# Designing a minibinder against a DUF551 protein

The target is a DUF551 domain-containing protein from unclassified Caudoviricetes, or possibly one domain of it.

Target sequence: MDKWISTSDRLPEPEKEVLAFCRTRGGVDYSCVAIYIAPGTPREESTINWDCDACRYDDERDECFVVPGWYEMLKNWDEYVCVGIEDDVTHWMELPEVPEEGKNGRG

Starting minibinder sequence: QHPELRAYLRYVEAFVRQGGPSEAEKKAFARNIIEFLSTRKSISEDLIEDFMDDILTLIAELAPGDVALFNTARYAIAMIRRLRRQ

The two are predicted to dock like this:
């Protein structure tokens, strides 16, 4: 029914949460909710409050860009962190839509 | 700290190879490894880089199909990596 989309075929809309299929260097498969960051994403234009370590200064444009790649958003007790996925993200698919009650803005 | 984790991982691998542990014992080993990663101790870059994939592979072998436990290990490792970069 639902179909995994290869990252070599197409990438998802940036900064949109999707289900990602990942493989570690040791060959362990897992899935997680992740976002994709496209090349050339200025830090100030992102919907996410990035740590400075996730960004690089571009001399030619005189601004900071988010390092492109796949990220997982994790909550560590008292803080929200966005951590790069260092494993191979080979596939992704759309998350299901919220239930109808959520769509109406009444939860 | 590094020698203790390295020695513990070798011990667990040897015990599993001999076919000795029950499912419950294997999960206890996995939890012990995760607890070590989650405690507030001095953690060197060598430990993280040398053992990350080995740790995840071992967790997956100790508790196959236990998605929650595997993700807990991944999260602990991710937090260690983030602390190094600050």
């Amino acid at each position: 029914m639902d179909k995994w989309i290869s990252t070599s075929d197409r990438l998802p809309e940036p900064e949109k949460e999707v289900l990602a299929f990942c493989r570690t260097r040791g060959g362990v498969d897992y899935s997680c909710v992740a976002i994709y960051i496209a090349p050339g994403t200025p830090r100030e234009e992102s919907t996410i409050n990035w740590d400075c370590d996730a960004c690089r200064y571009d001399d030619e444009r005189d601004e900071c860009f988010v390092v492109p790649g796949w990220y997982e958003m994790l909550k560590n007790w008292d803080e929200y962190v966005c951590v790069g996925i260092e494993d191979d993200v080979t596939h992704w698919m759309e998350l299901p839509e919220v239930p109808e009650e959520g769509k109406n803005g009444r939860g | 700290q590094h020698p203790e984790l390295r020695a513990y991982l070798r011990y667990v691998e040897a015990f599993v190879r001999q076919g000795g542990p029950s499912e419950a014992e294997k999960k206890a080993f996995a939890r012990n490894i995760i607890e070590f990663l989650s405690t507030r101790k001095s953690i060197s870059e060598d430990l993280i880089e040398d053992f990350m994939d080995d740790i995840l592979t071992l967790i997956a072998e100790l508790a196959p199909g236990d998605v929650a436990l595997f993700n807990t290990a991944r999260y602990a490792i991710a937090m260690i990596r983030r602390l190094r970069r600050q």

All structures and binding effects here are computed predictions, not experimental measurements.

## 1. Arg74Lys

The binder's Arg74, in helix 4, rests against the target's Tyr30 and forms a salt bridge with its Glu72. Replacing it with lysine is predicted to impair binding. The candidate cannot be placed reliably on the target, so the cause is uncertain, though lysine keeps the charge while giving up some reach.

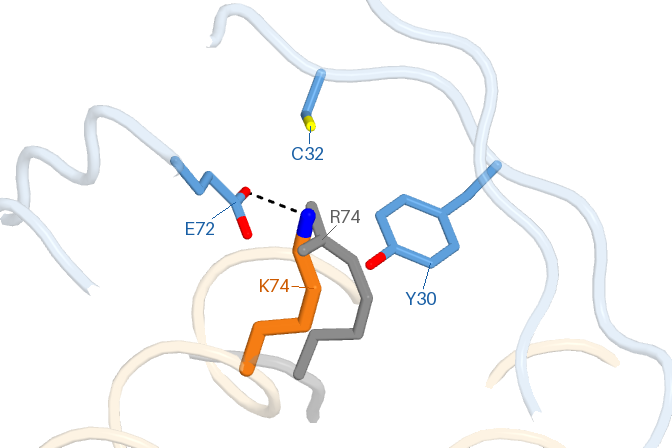
Arg74Lys near the target's Tyr30, Cys32 and Glu72, with the old side chain gray, the new one orange and target residues blue. Here and below, any dashes link polar atoms that lie close in one sampled model; the text counts only contacts that most of the models share.

## 2. Phe70Ile and Arg85Lys

In the same helix, Phe70 lies against the target's Val28 and Tyr30, and Arg85 pairs with its Glu86. This candidate comes out behind in the prediction, with no dependable pose. Isoleucine may cover that hydrophobic patch less well than a flat ring, but either replacement could be responsible.

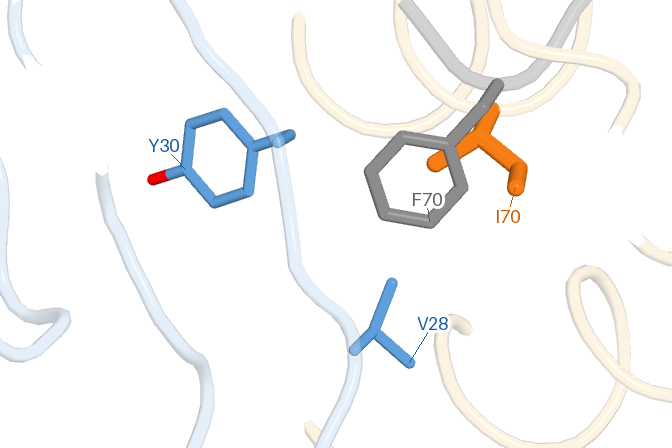
Phe70Ile beside the target's Val28 and Tyr30.

## 3. Phe70Met and Arg81His

Methionine takes over from the ring that meets the target's Val28 and Tyr30, and histidine replaces Arg81, which leans on the target's Glu86. The calculation disfavors the pair and leaves the pose unresolved. Losing an aromatic face or a positive charge near an acid could each be costly.

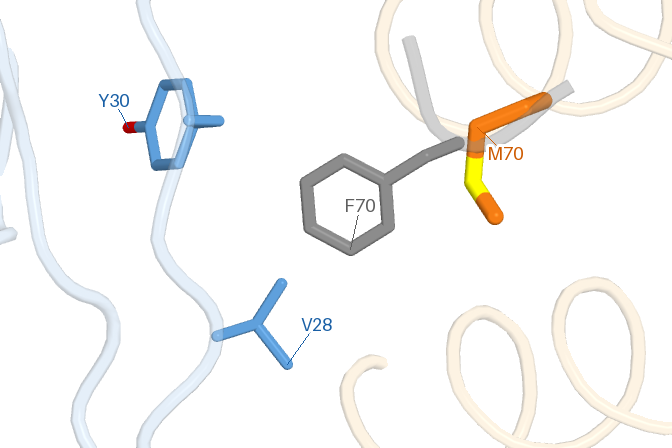
Phe70Met with the target's Val28 and Tyr30.

## 4. Asp53Ala, Ala60Pro and Arg81Leu

In helix 3, the binder's Asp53 touches the target's Arg25 and sits near the like-charged Asp87, while Ala60 meets Val28. Arg81 contacts the target's Glu86. Together the replacements are predicted to be damaging, and no trustworthy pose emerges. Proline is one suspect, since it lacks the backbone hydrogen that a helix needs.

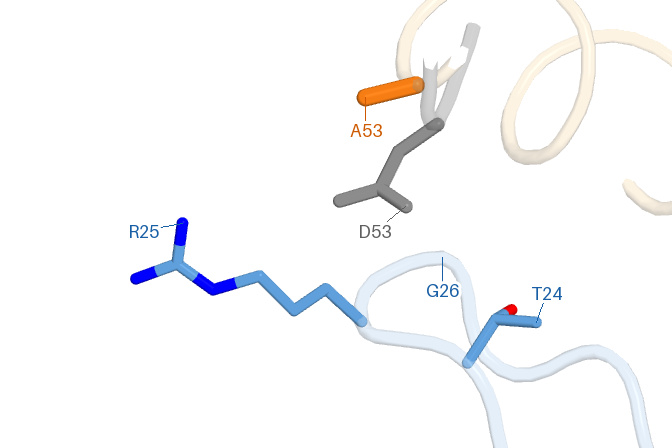
Asp53Ala, laid onto the earlier design's pose, near the target's Thr24, Arg25 and Gly26.

## 5. Arg74Gln, Arg81Met and Arg82Val

The binder's Arg74 contacts the target's Tyr30 and Glu72, and Arg81 its Glu86. Arg82 forms salt bridges with the target's Asp51 and Glu79 and rests on Val81. The candidate falls behind in the prediction. Its placement is uncertain, but removing so much positive charge opposite an acidic surface may be the problem.

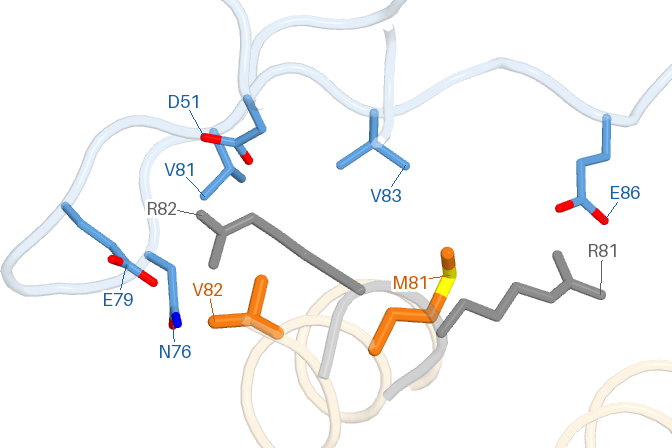
Arg82Val and Arg81Met, overlaid on the earlier pose, with the target's Asp51, Glu79, Val81 and Glu86.

## 6. Arg74Glu and Arg85Tyr

These arginines pair with the target's Glu72 and Glu86, respectively, and Arg74 also touches Tyr30. Replacing both is predicted to impair binding. No reliable pose is found, although a glutamate at position 74 would plausibly repel the acid that arginine attracts.

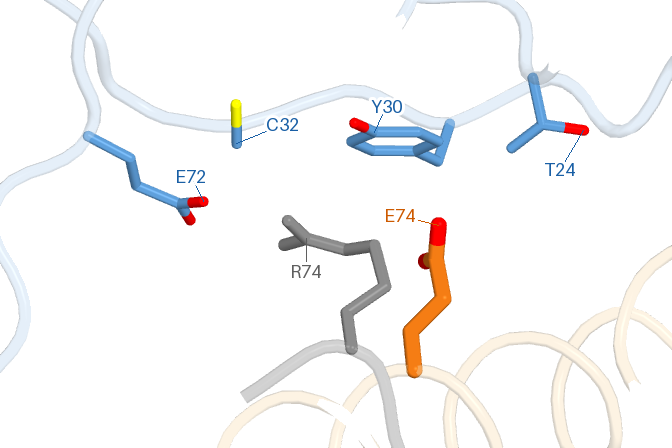
Arg74Glu, superimposed on the earlier pose, near the target's Tyr30 and Glu72.

## 7. Arg85Gln and Gln86His

The binder's Arg85 bridges to the target's Glu86, and its last residue, Gln86, grazes the target's Asp53. The replacements are predicted to be tolerated, with about the same result as the starting design, which remains the running best. The Arg85 salt bridge may be dispensable here, though an uncertain pose makes this weak evidence.

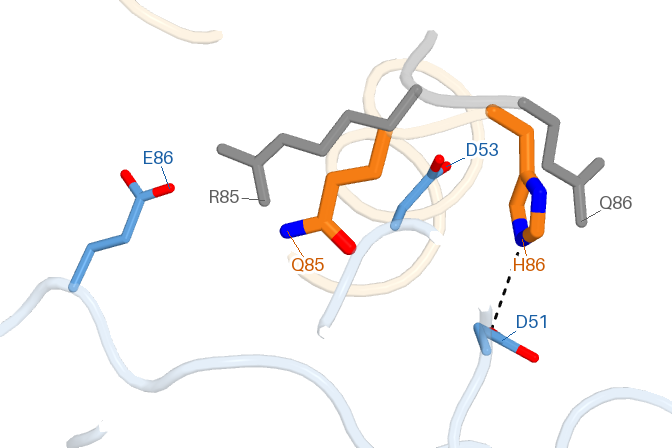
Arg85Gln and Gln86His with the target's Asp51, Asp53 and Glu86.

## 8. Arg82Ile

The binder's Arg82 reaches the target's Asp51 and Glu79 and lies against Val81. Isoleucine comes out far ahead in the prediction, and this candidate becomes the running best.

Ile82 itself only brushes the target's Val81 and Val83. Elsewhere, the binder's Lys27 settles against the target's Trp77, and Asp50 forms a salt bridge with Arg25. The binder's Asp53 gains a hydrogen bond to the target's Gly26 backbone and no longer sits close to Asp87. The benefit probably comes from this better overall seating more than from the isoleucine's own contacts.

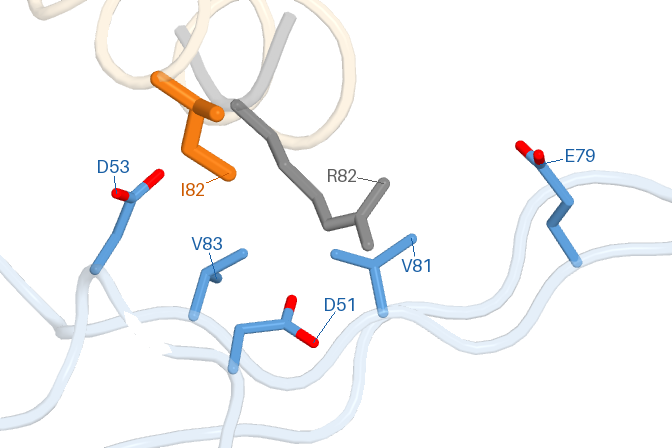
Arg82Ile among the target's Asp51, Glu79, Val81 and Val83.

## 9. Arg74Lys

With Ile82 carried forward, lysine again replaces the arginine that contacts the target's Tyr30 and Glu72. The calculation strongly disfavors it, and the pose becomes unreliable. As in candidate 1, keeping the charge is not enough in this sequence.

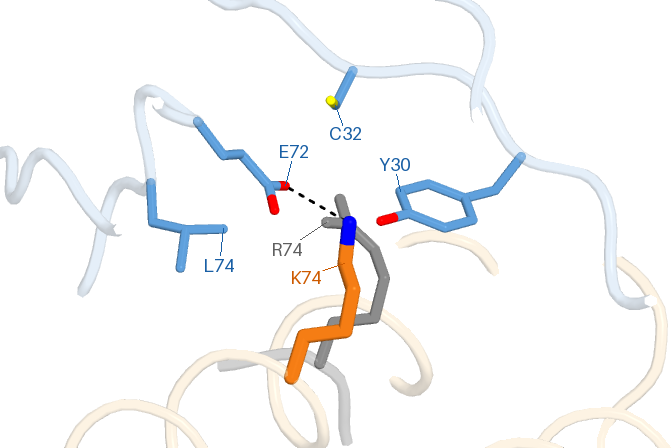
Arg74Lys near the target's Tyr30, Glu72 and Leu74.

## 10. Leu37Gly, Arg74Lys and Ile82Arg

The binder's Leu37, in helix 2, has no lasting contact with the target. Arg74 meets the target's Tyr30 and Glu72, and Ile82 lightly touches Val81 and Val83. The combination is predicted to improve binding and becomes the running best.

Lys74 keeps the Tyr30 contact and Glu72 salt bridge and adds the target's Leu74, while the restored Arg82 pairs with Asp51. This sequence differs from candidate 1 only by Leu37Gly, so glycine makes the difference between those two. It has no steady target contact either, and may act by changing how the binder's helices fit together.

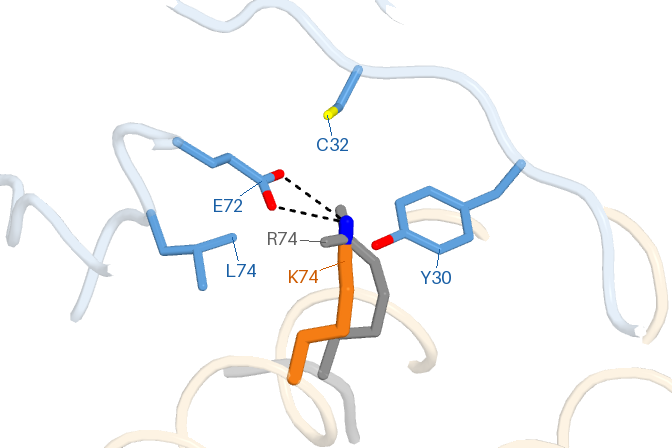
Arg74Lys with the target's Tyr30, Cys32, Glu72 and Leu74.

## 11. Lys27Tyr and Asp53Trp

The binder's Lys27 lies along the target's Trp77, and its Asp53 touches Arg25 and hydrogen-bonds to the Gly26 backbone. The aromatic replacements are predicted to be highly damaging, leaving no credible pose. Tryptophan cannot accept hydrogen bonds as aspartate does, though tyrosine may share the blame.

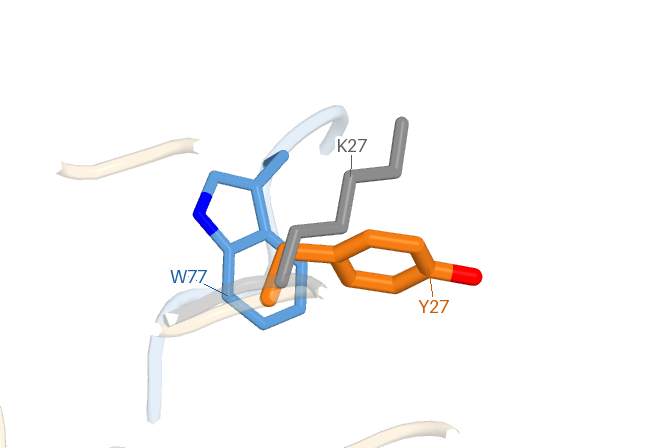
Lys27Tyr, laid onto the earlier pose, beside the target's Trp77.

## 12. Lys74Ala and Tyr75Ile

The binder's Lys74 contacts the target's Tyr30, Leu74 and Glu72, while Tyr75 rests against Asn76 and Trp77. This candidate comes out far behind in the prediction and cannot be positioned with confidence. Losing a charge and a ring together probably strips too much from the middle of the interface.

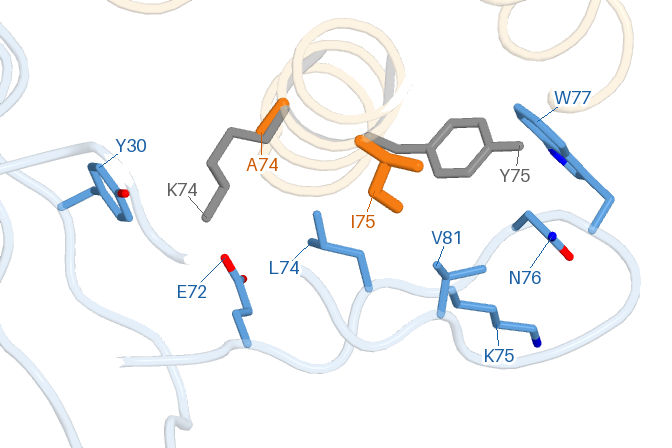
Tyr75Ile and Lys74Ala, overlaid on the earlier pose, with the target's Tyr30, Glu72, Leu74, Asn76 and Trp77.

## 13. Lys26Thr, Asp50Trp and Phe70Tyr

The binder's Lys26 skims the target's Trp77, Asp50 pairs with Arg25, and Phe70 covers Val28 and Tyr30. The calculation heavily disfavors the set and gives no firm pose. Loss of the Arg25 salt bridge is a plausible cause, as is a new hydroxyl against a hydrophobic patch.

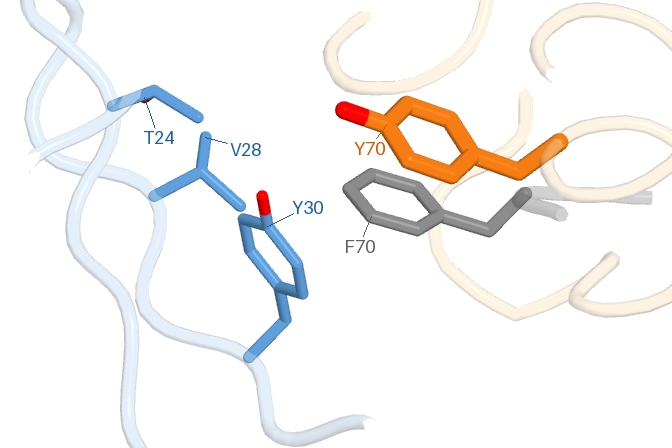
Phe70Tyr near the target's Thr24, Val28 and Tyr30.

## 14. Asp53Tyr, Tyr75Leu and Arg82Glu

The binder's Asp53 engages the target's Arg25 and Gly26, Tyr75 meets Asn76 and Trp77, and Arg82 bridges to Asp51. Binding is predicted to be greatly impaired, and the pose is undetermined. Glu82 could repel the target's Asp51, but its effect cannot be separated from the other replacements.

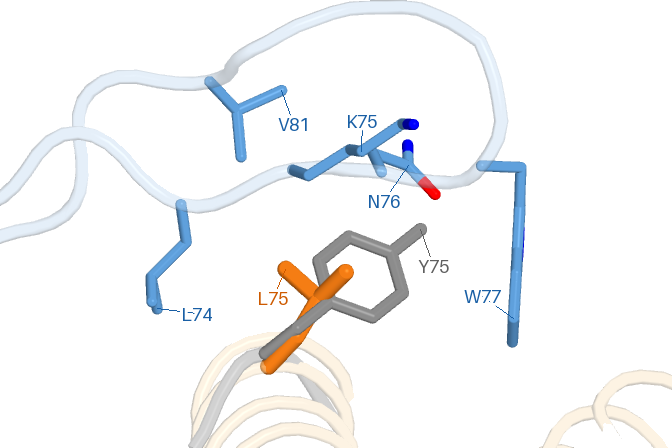
Tyr75Leu with the target's Leu74, Asn76, Trp77 and Val81.

## 15. Glu49Leu, Thr57Ser and Ala60Lys

Along the binder's helix 3, Glu49 grazes the target's Arg25, Thr57 brushes Gly26 and Val28, and Ala60 sits against Val28. The candidate lands far behind in the prediction.

Leu49 makes fuller contact with Arg25, but Ser57 only skims Val28, and Lys60 only skims Val28 and Asp29. The binder's Asp53 gains packing against Gly26 and Arg81 a salt bridge to Glu86, while Arg82 loses its bridge to Asp51. A long lysine may fit poorly where alanine lets the helix approach closely, shifting the binder.

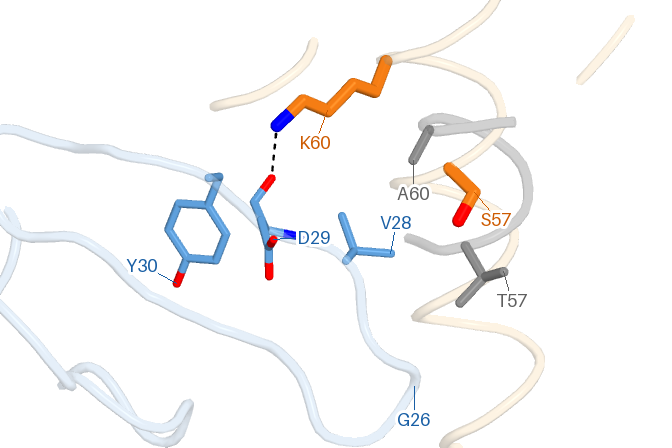
Ala60Lys and Thr57Ser near the target's Gly26, Val28 and Asp29.

## 16. Met52Leu and Ile80Thr

Neither Met52, in the binder's helix 3, nor Ile80, in helix 4, touches the target consistently. Their replacement is predicted to be advantageous, and both changes join the running best.

The new residues make no steady target contact either. The binder's Arg81 gains a salt bridge with the target's Glu86, although Asp53 again sits near the like-charged Asp87. An adjustment in helix packing may be responsible, and neither replacement can be credited alone.

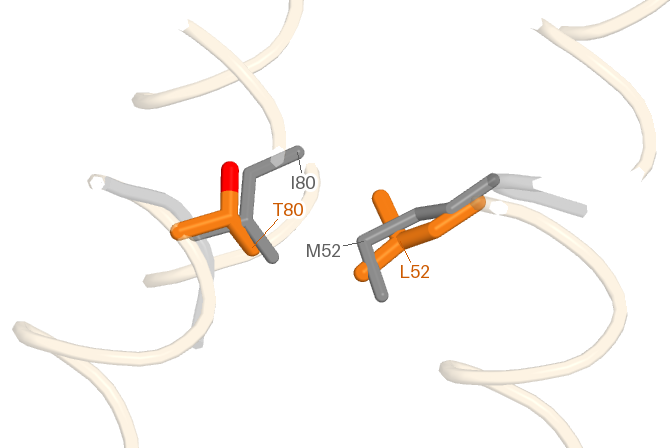
Met52Leu and Ile80Thr, with no target residue close enough to be drawn.

## 17. Asp53Trp

The binder's Asp53 now hydrogen-bonds to the backbone of the target's Arg25 and Gly26 and rests against Arg25, with Asp87 nearby. Tryptophan is strongly disfavored by the calculation.

The ring lies against Thr24 and Arg25, but the backbone hydrogen bonds vanish, as does the bond from the binder's Glu23 to the target's Trp77. A small acceptor that fits this loop appears to be worth more than added bulk or relief from charge repulsion.

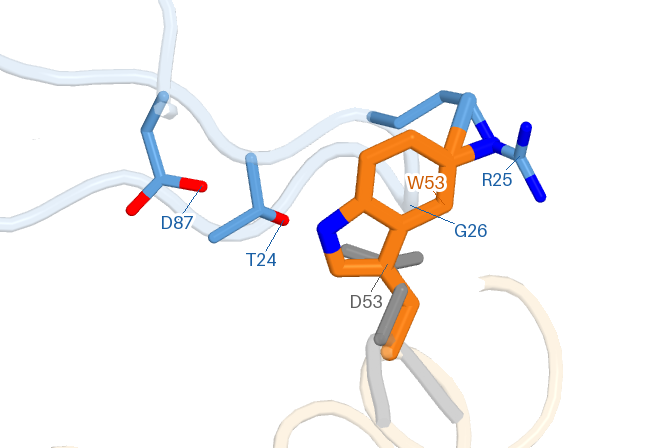
Asp53Trp with the target's Thr24, Arg25, Gly26 and Asp87.

## 18. Lys27Met and Arg82Tyr

The binder's Lys27 lies against the target's Trp77. Arg82 forms salt bridges with the target's Asp51 and Asp53 and hydrogen-bonds to its Cys82 backbone. The replacements are predicted to impair binding severely.

Met27 still touches Trp77, but Tyr82 keeps only packing against the target's Asp53. The binder's Glu23 also loses its bond to Trp77, and Met79 its contact with Val81. Loss of the polar network around Arg82 is a likely contributor in this sequence, though Met27 may also matter.

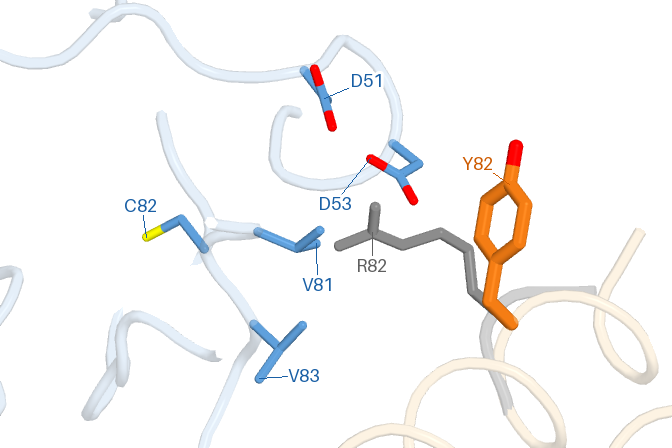
Arg82Tyr among the target's Asp51, Asp53, Val81, Cys82 and Val83.

## The final design

Candidate 16 is the overall best, far ahead of the starting design in the prediction and with a confidently modelled interface. It carries Leu37Gly, Met52Leu, Arg74Lys and Ile80Thr, and position 82 is arginine again.

Final sequence: QHPELRAYLRYVEAFVRQGGPSEAEKKAFARNIIEFGSTRKSISEDLIEDFLDDILTLIAELAPGDVALFNTAKYAIAMTRRLRRQ

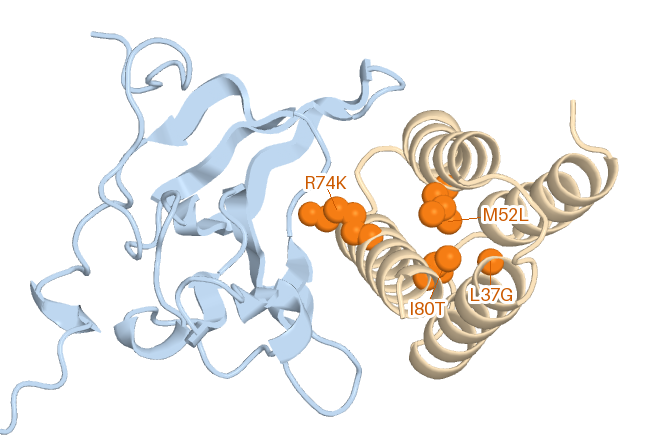
The final complex, with the target pale blue, the binder pale orange and side chains that differ from the start as orange spheres.

## What the target wants from a binder

The predictions favor a helix that combines hydrophobic contact with positive charge. The binder's Phe70 covers the target's Val28 and Tyr30, Tyr75 meets Leu74, Asn76 and Trp77, and Ala78 and Met79 touch Val83 and Val81. The binder's Lys74 pairs with the target's Glu72, Arg82 with Asp51 and Asp53, and Arg81 and Arg85 with Glu86. Context matters: lysine at 74 is favored only in sequences that also carry Gly37, and isoleucine at 82 is favored in the starting sequence.

Opposite the target's Arg25 loop, the predictions favor acids at binder positions 50 and 53, with a small residue at 60 against Val28. The binder's Glu23, Lys27, Ala30 and Thr72 gather around the target's Trp77.

The clearest thing to avoid is a bulky aromatic at binder position 53. The calculation also disfavors candidates that put acids at 74 or 82, remove the charge at 74, or replace Ala60, Phe70 or Tyr75, although those changes always come with others. Positions away from the interface deserve attention too, since three of the four retained replacements make no steady contact with the target.